# Reading a nanobody interface on an ArsR/SmtB family regulator

The target is a bacterial metalloregulator of the ArsR/SmtB family, a group of small DNA-binding proteins that typically release DNA when they bind metal ions. The chain used here may be one domain of the full protein.

Target sequence: METITLHHSAPQAVSLLKAMANERRLLILCYLLEGELSVGTMSDRLELSQSALSQHLAWLRRDGLVATRKESQTVFYRLRSQEVKSMIQLLQQMYC

The binder is a nanobody, a single antibody domain that holds its target mainly through three loops, CDR1, CDR2 and CDR3. Its residues are numbered sequentially along the chain.

Starting binder sequence: EVQLVESGGGLVQAGGSLRLSCVASGIERKMPFSAWYRQPPGNERDWVATIIFGLTFYADSVKGRFTVSRDNAKNTLYLQMNSLEPEDTATYYCWDYFNKIWGQGTLVTVSS

The predicted pose of the binder on its target:
């Protein structure tokens, strides 16, 4: 956090909180701390159908919290938001 | 500095049980996001089970037989393995997702 002239507005904070306020989406973000993961790997680990997972990932992607990389027929997801990483760290400190 | 140490592996007959432990040292806080992986001889490391915020997830091959748990006071991750099969033979590793560190592994051998 060098020179930050931006201020956090309530709408930006609410948007972040809404994206994270779902058990499945929170777990997706936690798994992505590991690094890049494919949809298939996340589907298996979360015990979630690929269609349900894709809906959650679409939300996270639209909000800029995750990014994609395509390799052949496989799409990989990675964390993009530092605010998400900070929030996960705080939740870890509070509940674990 | 931060280390994970697995223990509890050994030789066991098919149908038997083992309990693995993973003790974390050098970590001031709990080990909240952790997993067990295993590497069968001559194969890649496979995911076994994960615990996140008290929620547990298992690979299909171990569901109903293995139970992951954590003792926060002892900063210890456990894997209770029941109804062991020869296919469960592997070196078992614990993994801390947040610090991105592996333990040294503990060997489990299941004989028929």
């Amino acid at each position: 956090m060098e020179t930050i002239t931006l201020h956090h507005s309530a709408p930006q904070a609410v948007s972040l909180l809404k994206a994270m306020a779902n058990e499945r989406r929170l777990l997706i973000l936690c798994y992505l701390l590991e690094g890049e993961l494919s949809v298939g790997t996340m589907s298996d680990r979360l015990e979630l159908s690929q269609s349900a997972l894709s809906q959650h990932l679409a939300w996270l992607r639209r909000d800029g919290l995750v990014a994609t990389r395509k390799e052949s027929q496989t799409v990989f997801y990675r964390l993009r938001s530092q605010e998400v990483k900070s929030m996960i760290q705080l939740l870890q400190q509070m509940y674990c | 500095e931060v280390q994970l140490v697995e223990s509890g592996g050994g030789l066991v007959q098919a149908g038997g049980s083992l309990r693995l432990s993973c003790v974390a040292s050098g970590i001031e806080r709990k080990m909240p996001f952790s997993a067990w992986y295993r590497q069968p001889p001559g194969n890649e490391r496979d995911w076994v089970a994960t615990i996140i915020f008290g929620l547990t997830f298992y690979a299909d091959s171990v569901k109903g037989r293995f139970t992951v748990s954590r003792d926060n006071a002892k900063n210890t991750l456990y894997l209770q393995m029941n109804s062991l099969e020869p296919e469960d033979t592997a070196t078992y590793y614990c993994w801390d997702y947040f610090n991105k560190i592996w333990g040294q592994g503990t060997l489990v051998t299941v004989s028929s």

The starting design sits across a mostly helical surface. Its CDR2 covers the greasy centre: Ile52 touches target Leu27, Cys30 and Tyr31, Phe53 reaches Leu91 and Cys96, and Leu55 and Phe57 share Leu27. CDR1 lies near Gln92 and Cys96, with Phe33 against Cys30 and Leu33. In CDR3, Tyr97 meets Tyr31 and Glu34, while Phe98 meets Leu33, Gln89 and Gln92. At the rim, the binder's framework adds a salt bridge from Lys63 to Glu47 and a hydrogen bond from Tyr37 to Arg45.

The structures are computed, and every effect on binding described here likewise comes from a structure prediction model, not from a laboratory test. Each variant is compared with the working design, the best one so far.

## 1. K30E

This swap turns a positive CDR1 side chain into a negative one. In the starting design, Lys30 makes only marginal contact with target Gln92 and Cys96.

The variant is predicted to bind far more weakly, so the starting design remains the working design. The model no longer settles on a reliable placement, which leaves no new contacts to interpret. The charge reversal is the likely cause, though such slight contacts do not explain so large a loss.

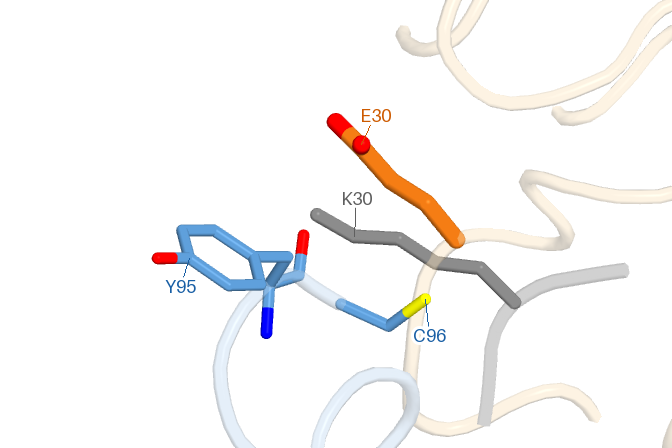
Close-up of K30E, with the old side chain in gray, the new one in orange, and target residues Tyr95 and Cys96 in blue. Only one of the repeated predictions is pictured each time, with dashes for its possible hydrogen bonds; the text goes by what most predictions agree on, which may be fewer bonds.

## 2. L55F + F57L

Two CDR2 positions change together. Leu55 touches target Glu23 and Leu27; Phe57 lies against Leu27 and Leu46. The pair moves the aromatic ring from one position to the other.

The calculation disfavors this variant, and the working design stands. Its pose is too uncertain to show what Phe55 or Leu57 would touch. The total greasy content hardly changes, so the loss may reflect where the ring sits, but the two swaps cannot be separated.

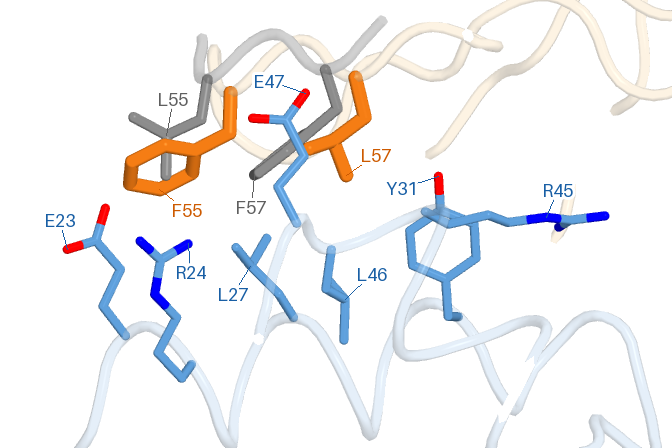
Close-up of L55F and F57L with target residues Glu23, Arg24, Leu27, Tyr31, Arg45, Leu46 and Glu47.

## 3. F53H + Y97G

Phe53, in CDR2, rests against target Leu91 and Cys96. Tyr97, in CDR3, covers Tyr31 and Glu34. Histidine is a smaller and more polar ring, while glycine has no side chain beyond a hydrogen.

The variant falls far behind in the prediction and is not carried forward. No dependable interface is modelled for it. A plausible reading is that the pair gives up too much apolar and aromatic surface, with the share of each swap unknown.

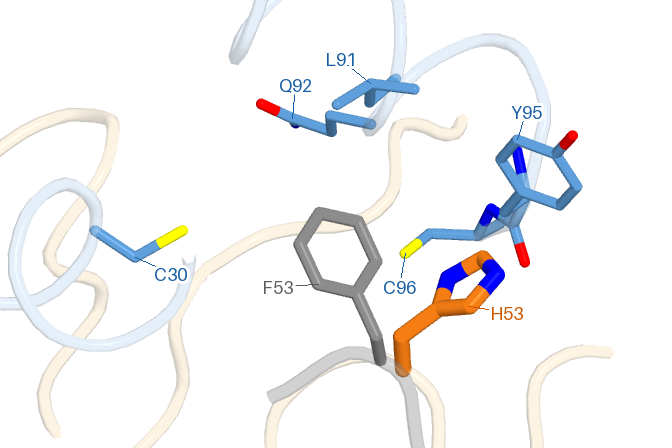
Close-up of F53H, the variant laid onto the earlier design's pose, with target residues Cys30, Leu91, Gln92, Tyr95 and Cys96.

## 4. R29Y + I52K

Arg29 sits at the edge of CDR1 and only grazes target Gln93. Ile52 is far more central, touching Leu27, Cys30 and Tyr31 from CDR2. One swap exchanges a charge for a ring; the other puts a charge where a greasy side chain was.

This variant is strongly inferior by the score, and the working design is kept. The predicted placement is lost, so the new side chains have no readable contacts. Lysine's charge probably fits poorly among Leu27, Cys30 and Tyr31, although this pair alone does not prove that I52K is responsible.

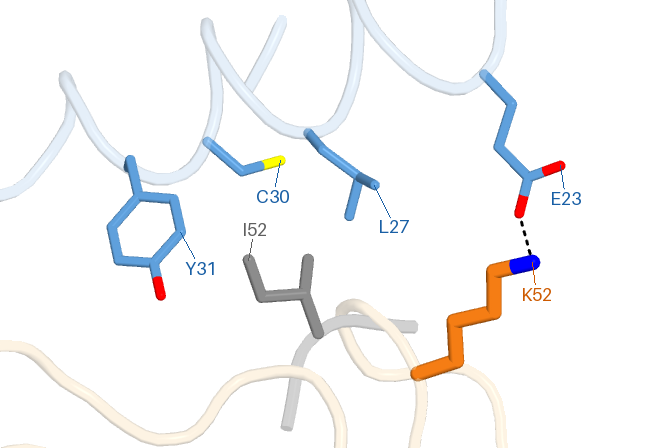
Close-up of I52K with target residues Glu23, Leu27, Cys30 and Tyr31.

## 5. F33W + F53Y

Both positions keep an aromatic ring. Phe33, in CDR1, touches target Cys30 and Leu33, and Phe53 touches Leu91 and Cys96. Tryptophan is bulkier than phenylalanine; tyrosine adds a hydroxyl.

The calculation disfavors the variant by a wide margin, leaving the working design in place. The model cannot position it with confidence. Extra bulk at 33, an added polar group at 53, or both may be poorly accommodated.

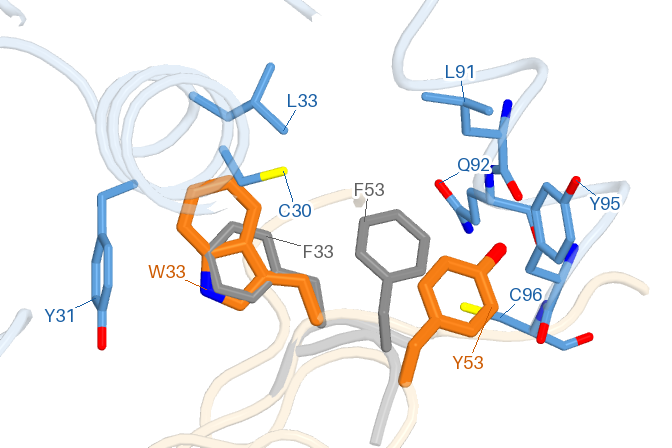
Close-up of F33W and F53Y, the variant laid onto the earlier design's pose, with target residues Cys30, Tyr31, Leu33, Leu91, Gln92, Tyr95 and Cys96.

## 6. F33Y + F57L

Here Phe33, against target Cys30 and Leu33, gains a hydroxyl, while Phe57, against Leu27 and Leu46, loses its ring but stays greasy.

The variant is expected to have much reduced affinity, and the working design does not change. Again there is no trustworthy arrangement to inspect. The hydroxyl beside apolar neighbors and the missing ring are both possible causes, and nothing here tells them apart.

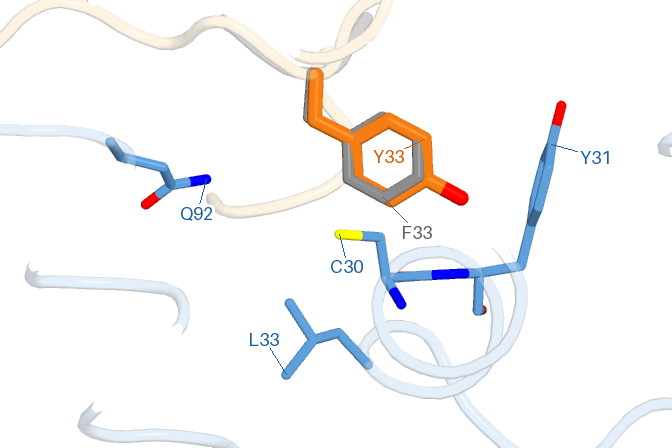
Close-up of F33Y with target residues Cys30, Tyr31, Leu33 and Gln92.

## 7. P32V + F57Y

Pro32 touches target Gln92 and Cys96 from CDR1. Valine is also apolar but lacks proline's rigid ring. At the other end of the interface, Phe57 on Leu27 and Leu46 becomes tyrosine, which keeps the aromatic ring and adds a hydroxyl.

The variant comes out far behind in the prediction, so the working design carries on unchanged. Its binding mode is unresolved. Both swaps look modest on paper, and the original contacts do not explain why together they cost so much.

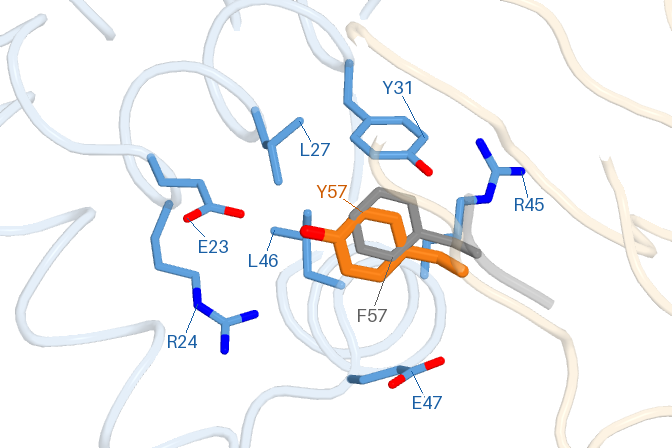
Close-up of F57Y with target residues Glu23, Arg24, Leu27, Tyr31, Arg45, Leu46 and Glu47.

## 8. F33Y + F57A

Tyrosine again replaces Phe33, which lies on target Cys30 and Leu33. This time Phe57, which covers Leu27 and Leu46, is cut back to alanine.

The variant is predicted to bind more weakly, a plain loss, and it is set aside. The model gives no firm pose. Alanine leaves much less surface to cover the two leucines, which may contribute, but F33Y is present too and the blame cannot be divided.

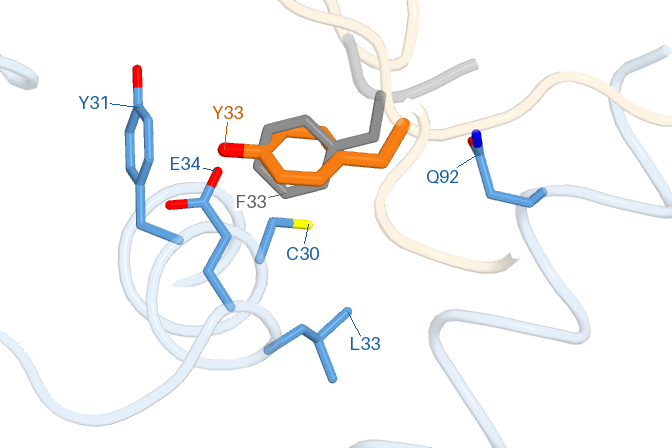
Close-up of F33Y with target residues Cys30, Tyr31, Leu33, Glu34 and Gln92.

## 9. R29Y

This swap now stands alone. Arg29 has only a glancing contact with target Gln93, and tyrosine trades its positive charge for an aromatic ring.

The score barely moves: the variant is level with the working design, which is retained. Tyr29 makes a fuller contact with Gln93, but at this edge position it seems to add little. The result also sheds light on R29Y + I52K: since R29Y is tolerated alone, I52K is the likelier source of that large predicted loss.

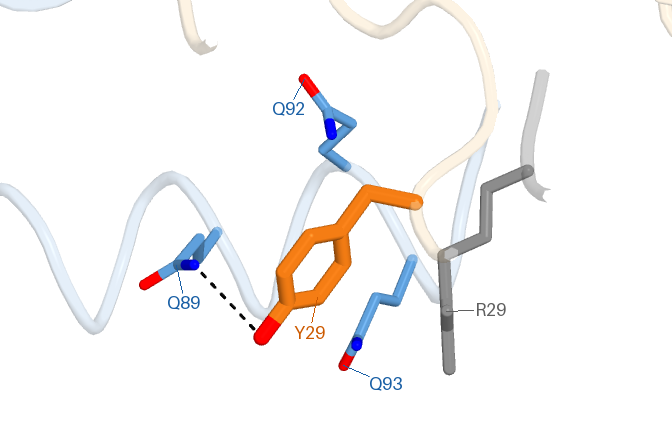
Close-up of R29Y with target residues Gln89, Gln92 and Gln93.

## 10. L55I

Leu55 touches target Glu23 and Leu27. Isoleucine has the same number of atoms and the same greasy character, with its branch placed differently.

The calculation sees essentially no difference, and the working design is kept. Ile55 touches the same two residues, Glu23 and Leu27. Similar size and polarity probably account for the similar result.

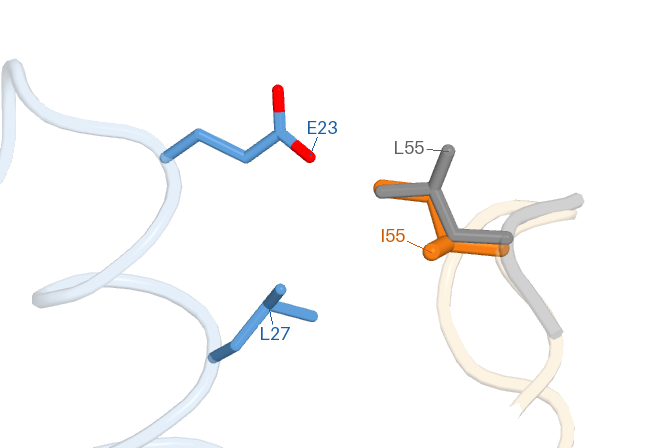
Close-up of L55I with target residues Glu23 and Leu27.

## 11. T50I + F53Q + Y97D

Three contact positions change at once. Thr50 touches target Tyr31, Phe53 touches Leu91 and Cys96, and Tyr97 touches Tyr31 and Glu34. The swaps bring in a greasy side chain, a polar one and a negative one, respectively.

The variant is predicted to bind far more weakly, and the working design holds its place. The modelled pose is unreliable. Two aromatic rings are gone, and Asp97 would bring negative charge toward Glu34; either could hurt, but the three effects remain entangled.

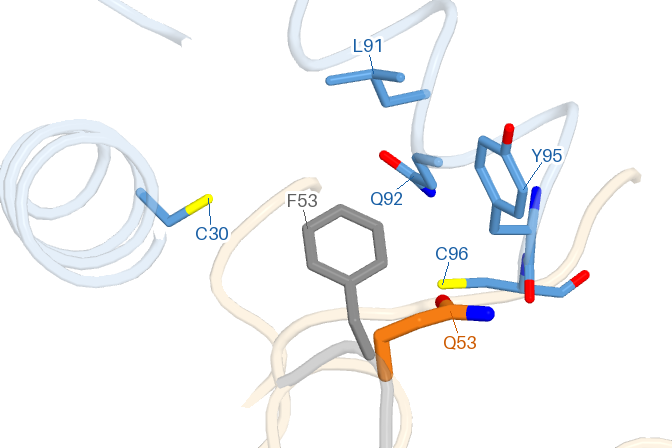
Close-up of F53Q, the variant laid onto the earlier design's pose, with target residues Cys30, Leu91, Gln92, Tyr95 and Cys96.

## 12. F33N + S34A + I52L

Phe33 lies on target Cys30 and Leu33, Ser34 has no steady target contact, and Ile52 covers Leu27, Cys30 and Tyr31. The swaps put a small polar side chain at 33, remove a hydroxyl at 34, and keep position 52 greasy.

This variant is favored by the calculation and becomes the working design. Asn33 now hydrogen-bonds to Gln92, Leu52 keeps all three of its predecessor's contacts, and Ala34 still touches nothing. Phe98 loses its contact with Gln92. A compact polar group at 33 may suit Gln92 better than a large ring, though the gain belongs to the trio.

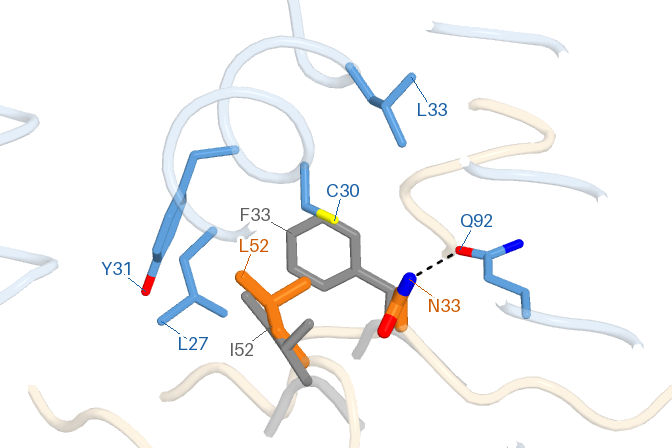
Close-up of F33N and I52L with target residues Leu27, Cys30, Tyr31, Leu33 and Gln92.

## 13. R29Y + F98L

In the new working design, Arg29 makes slight contact with target Gln92 and Gln93, and Phe98 touches Leu33 and Gln89. Leucine at 98 is smaller and not aromatic, but still greasy.

The pair comes out ahead in the prediction and is carried forward. Leu98 now touches Lys85, Gln89 and Gln92, while Tyr29 has no steady contact and Lys30 loses its contact with Cys96. R29Y was neutral in the starting design, so F98L may matter more, but that earlier test had a different background.

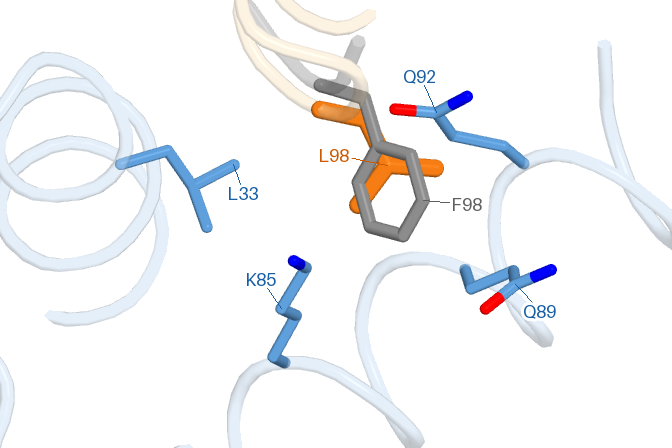
Close-up of F98L with target residues Leu33, Lys85, Gln89 and Gln92.

## 14. P32K + T50N + F57Y

Pro32 touches target Gln92 and Cys96, Thr50 touches Tyr31, and Phe57 touches Leu27 and Leu46. All three replacements add polarity, and Lys32 also adds a positive charge.

The variant is inferior by the score, and by a large margin, so the working design stays as it is. No confident contacts emerge from the model. Added polarity at several apolar contacts is a reasonable suspect, but no single swap can be singled out.

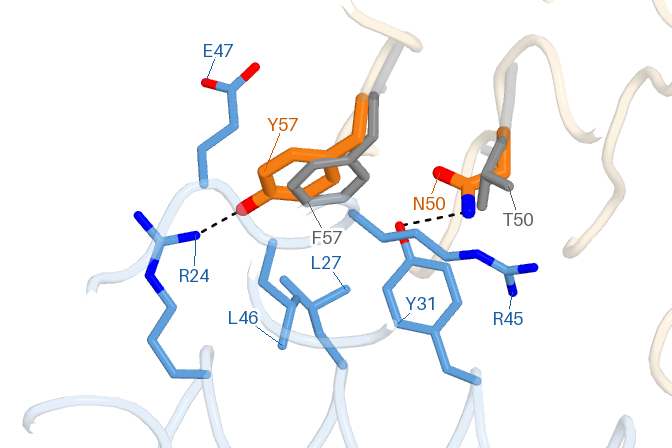
Close-up of T50N and F57Y with target residues Arg24, Leu27, Tyr31, Arg45, Leu46 and Glu47.

## 15. L55Y

Leu55, still on target Glu23 and Leu27, is replaced by tyrosine, which offers both a ring and a hydroxyl.

The variant is predicted to bind more tightly and becomes the working design. Tyr55 hydrogen-bonds to Glu23 and keeps touching Leu27, while nearby Phe57 gains contacts with Tyr31 and Arg45. As this is a single swap, the gain is its own. The likely reason is that tyrosine satisfies a charged neighbor and a greasy one together, which leucine and isoleucine cannot do.

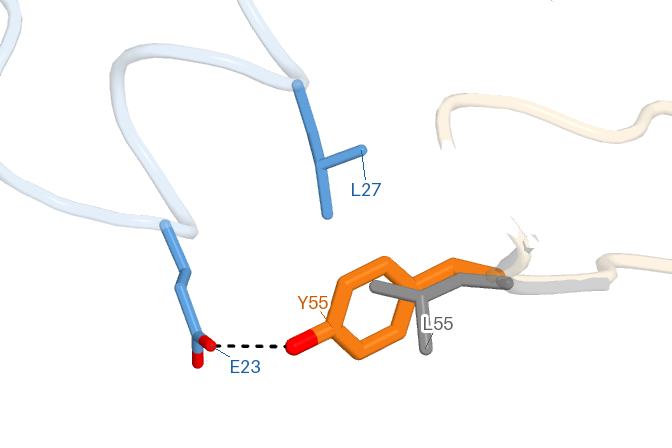
Close-up of L55Y with target residues Glu23 and Leu27.

## 16. M31L + P32A

Met31 has no steady target contact. Its neighbor Pro32 touches target Gln92 and Cys96. Leucine keeps position 31 greasy, and alanine leaves a small apolar side chain at 32.

This variant is superior by the score and replaces the working design. Ala32 keeps both contacts, and Leu31 still makes none. Elsewhere, Tyr55 gains packing against Glu23, while Leu98 loses Gln92. A small side chain seems sufficient at 32, but these contacts do not clearly explain the improvement or divide it between the swaps.

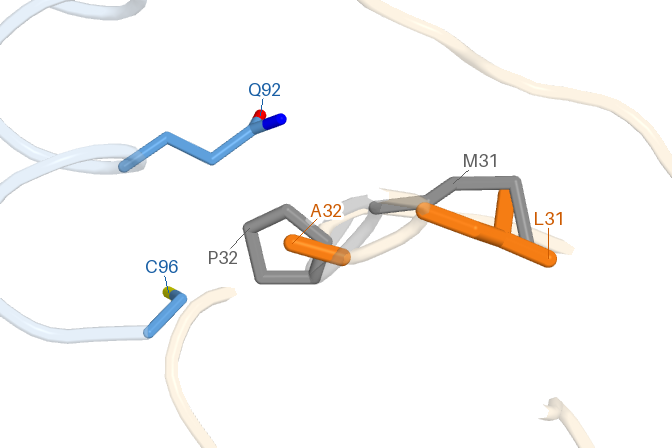
Close-up of M31L and P32A with target residues Gln92 and Cys96.

## The final design

The last variant is the overall best, and it is predicted to bind much more tightly than the starting design. It combines R29Y, M31L, P32A, F33N, S34A, I52L, L55Y and F98L.

Final binder sequence: EVQLVESGGGLVQAGGSLRLSCVASGIEYKLANAAWYRQPPGNERDWVATILFGYTFYADSVKGRFTVSRDNAKNTLYLQMNSLEPEDTATYYCWDYLNKIWGQGTLVTVSS

Its modelled interface is confident. Lys30 hydrogen-bonds through its backbone to target Gln92 and through its side chain to the backbone of Cys96. Phe53 reaches Leu26, Cys30, Ile88, Leu91, Gln92 and Cys96.

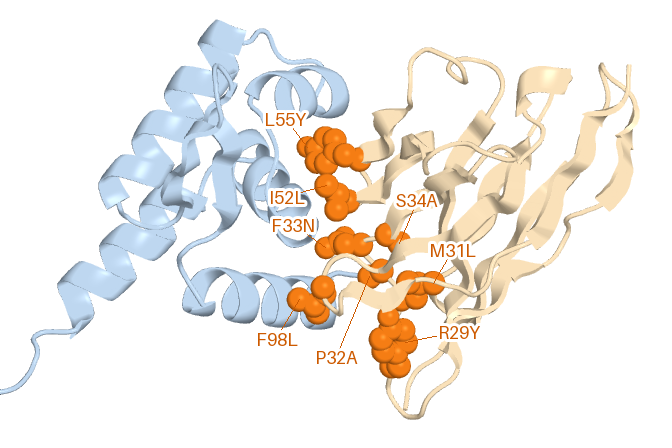
The whole final complex, with the target in pale blue, the binder in pale orange, and the side chains that differ from the start as orange spheres.

## What this target wants from a binder

The predictions favor a greasy CDR2 centre with polar contacts around it. Position 52 needs an apolar side chain for target Leu27, Cys30 and Tyr31: leucine appears in a favored combination, while lysine is the probable culprit in a poor one. Phenylalanine is the safe choice at 53 and 57. Every replacement tried there accompanied a predicted loss, but always alongside other swaps.

Position 55 gives the clearest lesson: tyrosine, tested alone, pairs with Glu23 while covering Leu27. At 33, compact, polar asparagine reaches Gln92 in a favored trio, whereas the larger tyrosine and tryptophan appear only in disfavored pairs. Alanine suits 32 in its favored pairing, and leucine works at 98, again with a partner swap.

Lys30 is worth keeping, since reversing its charge alone is strongly disfavored. Tyr97 and Thr50 are best left alone too, though the evidence comes only from combinations. The framework contacts from Tyr37 to Arg45 and from Lys63 to Glu47 persist from start to finish and were never tested by a swap. Above all, the predictions advise against placing charge in the greasy centre or stripping away its aromatic rings.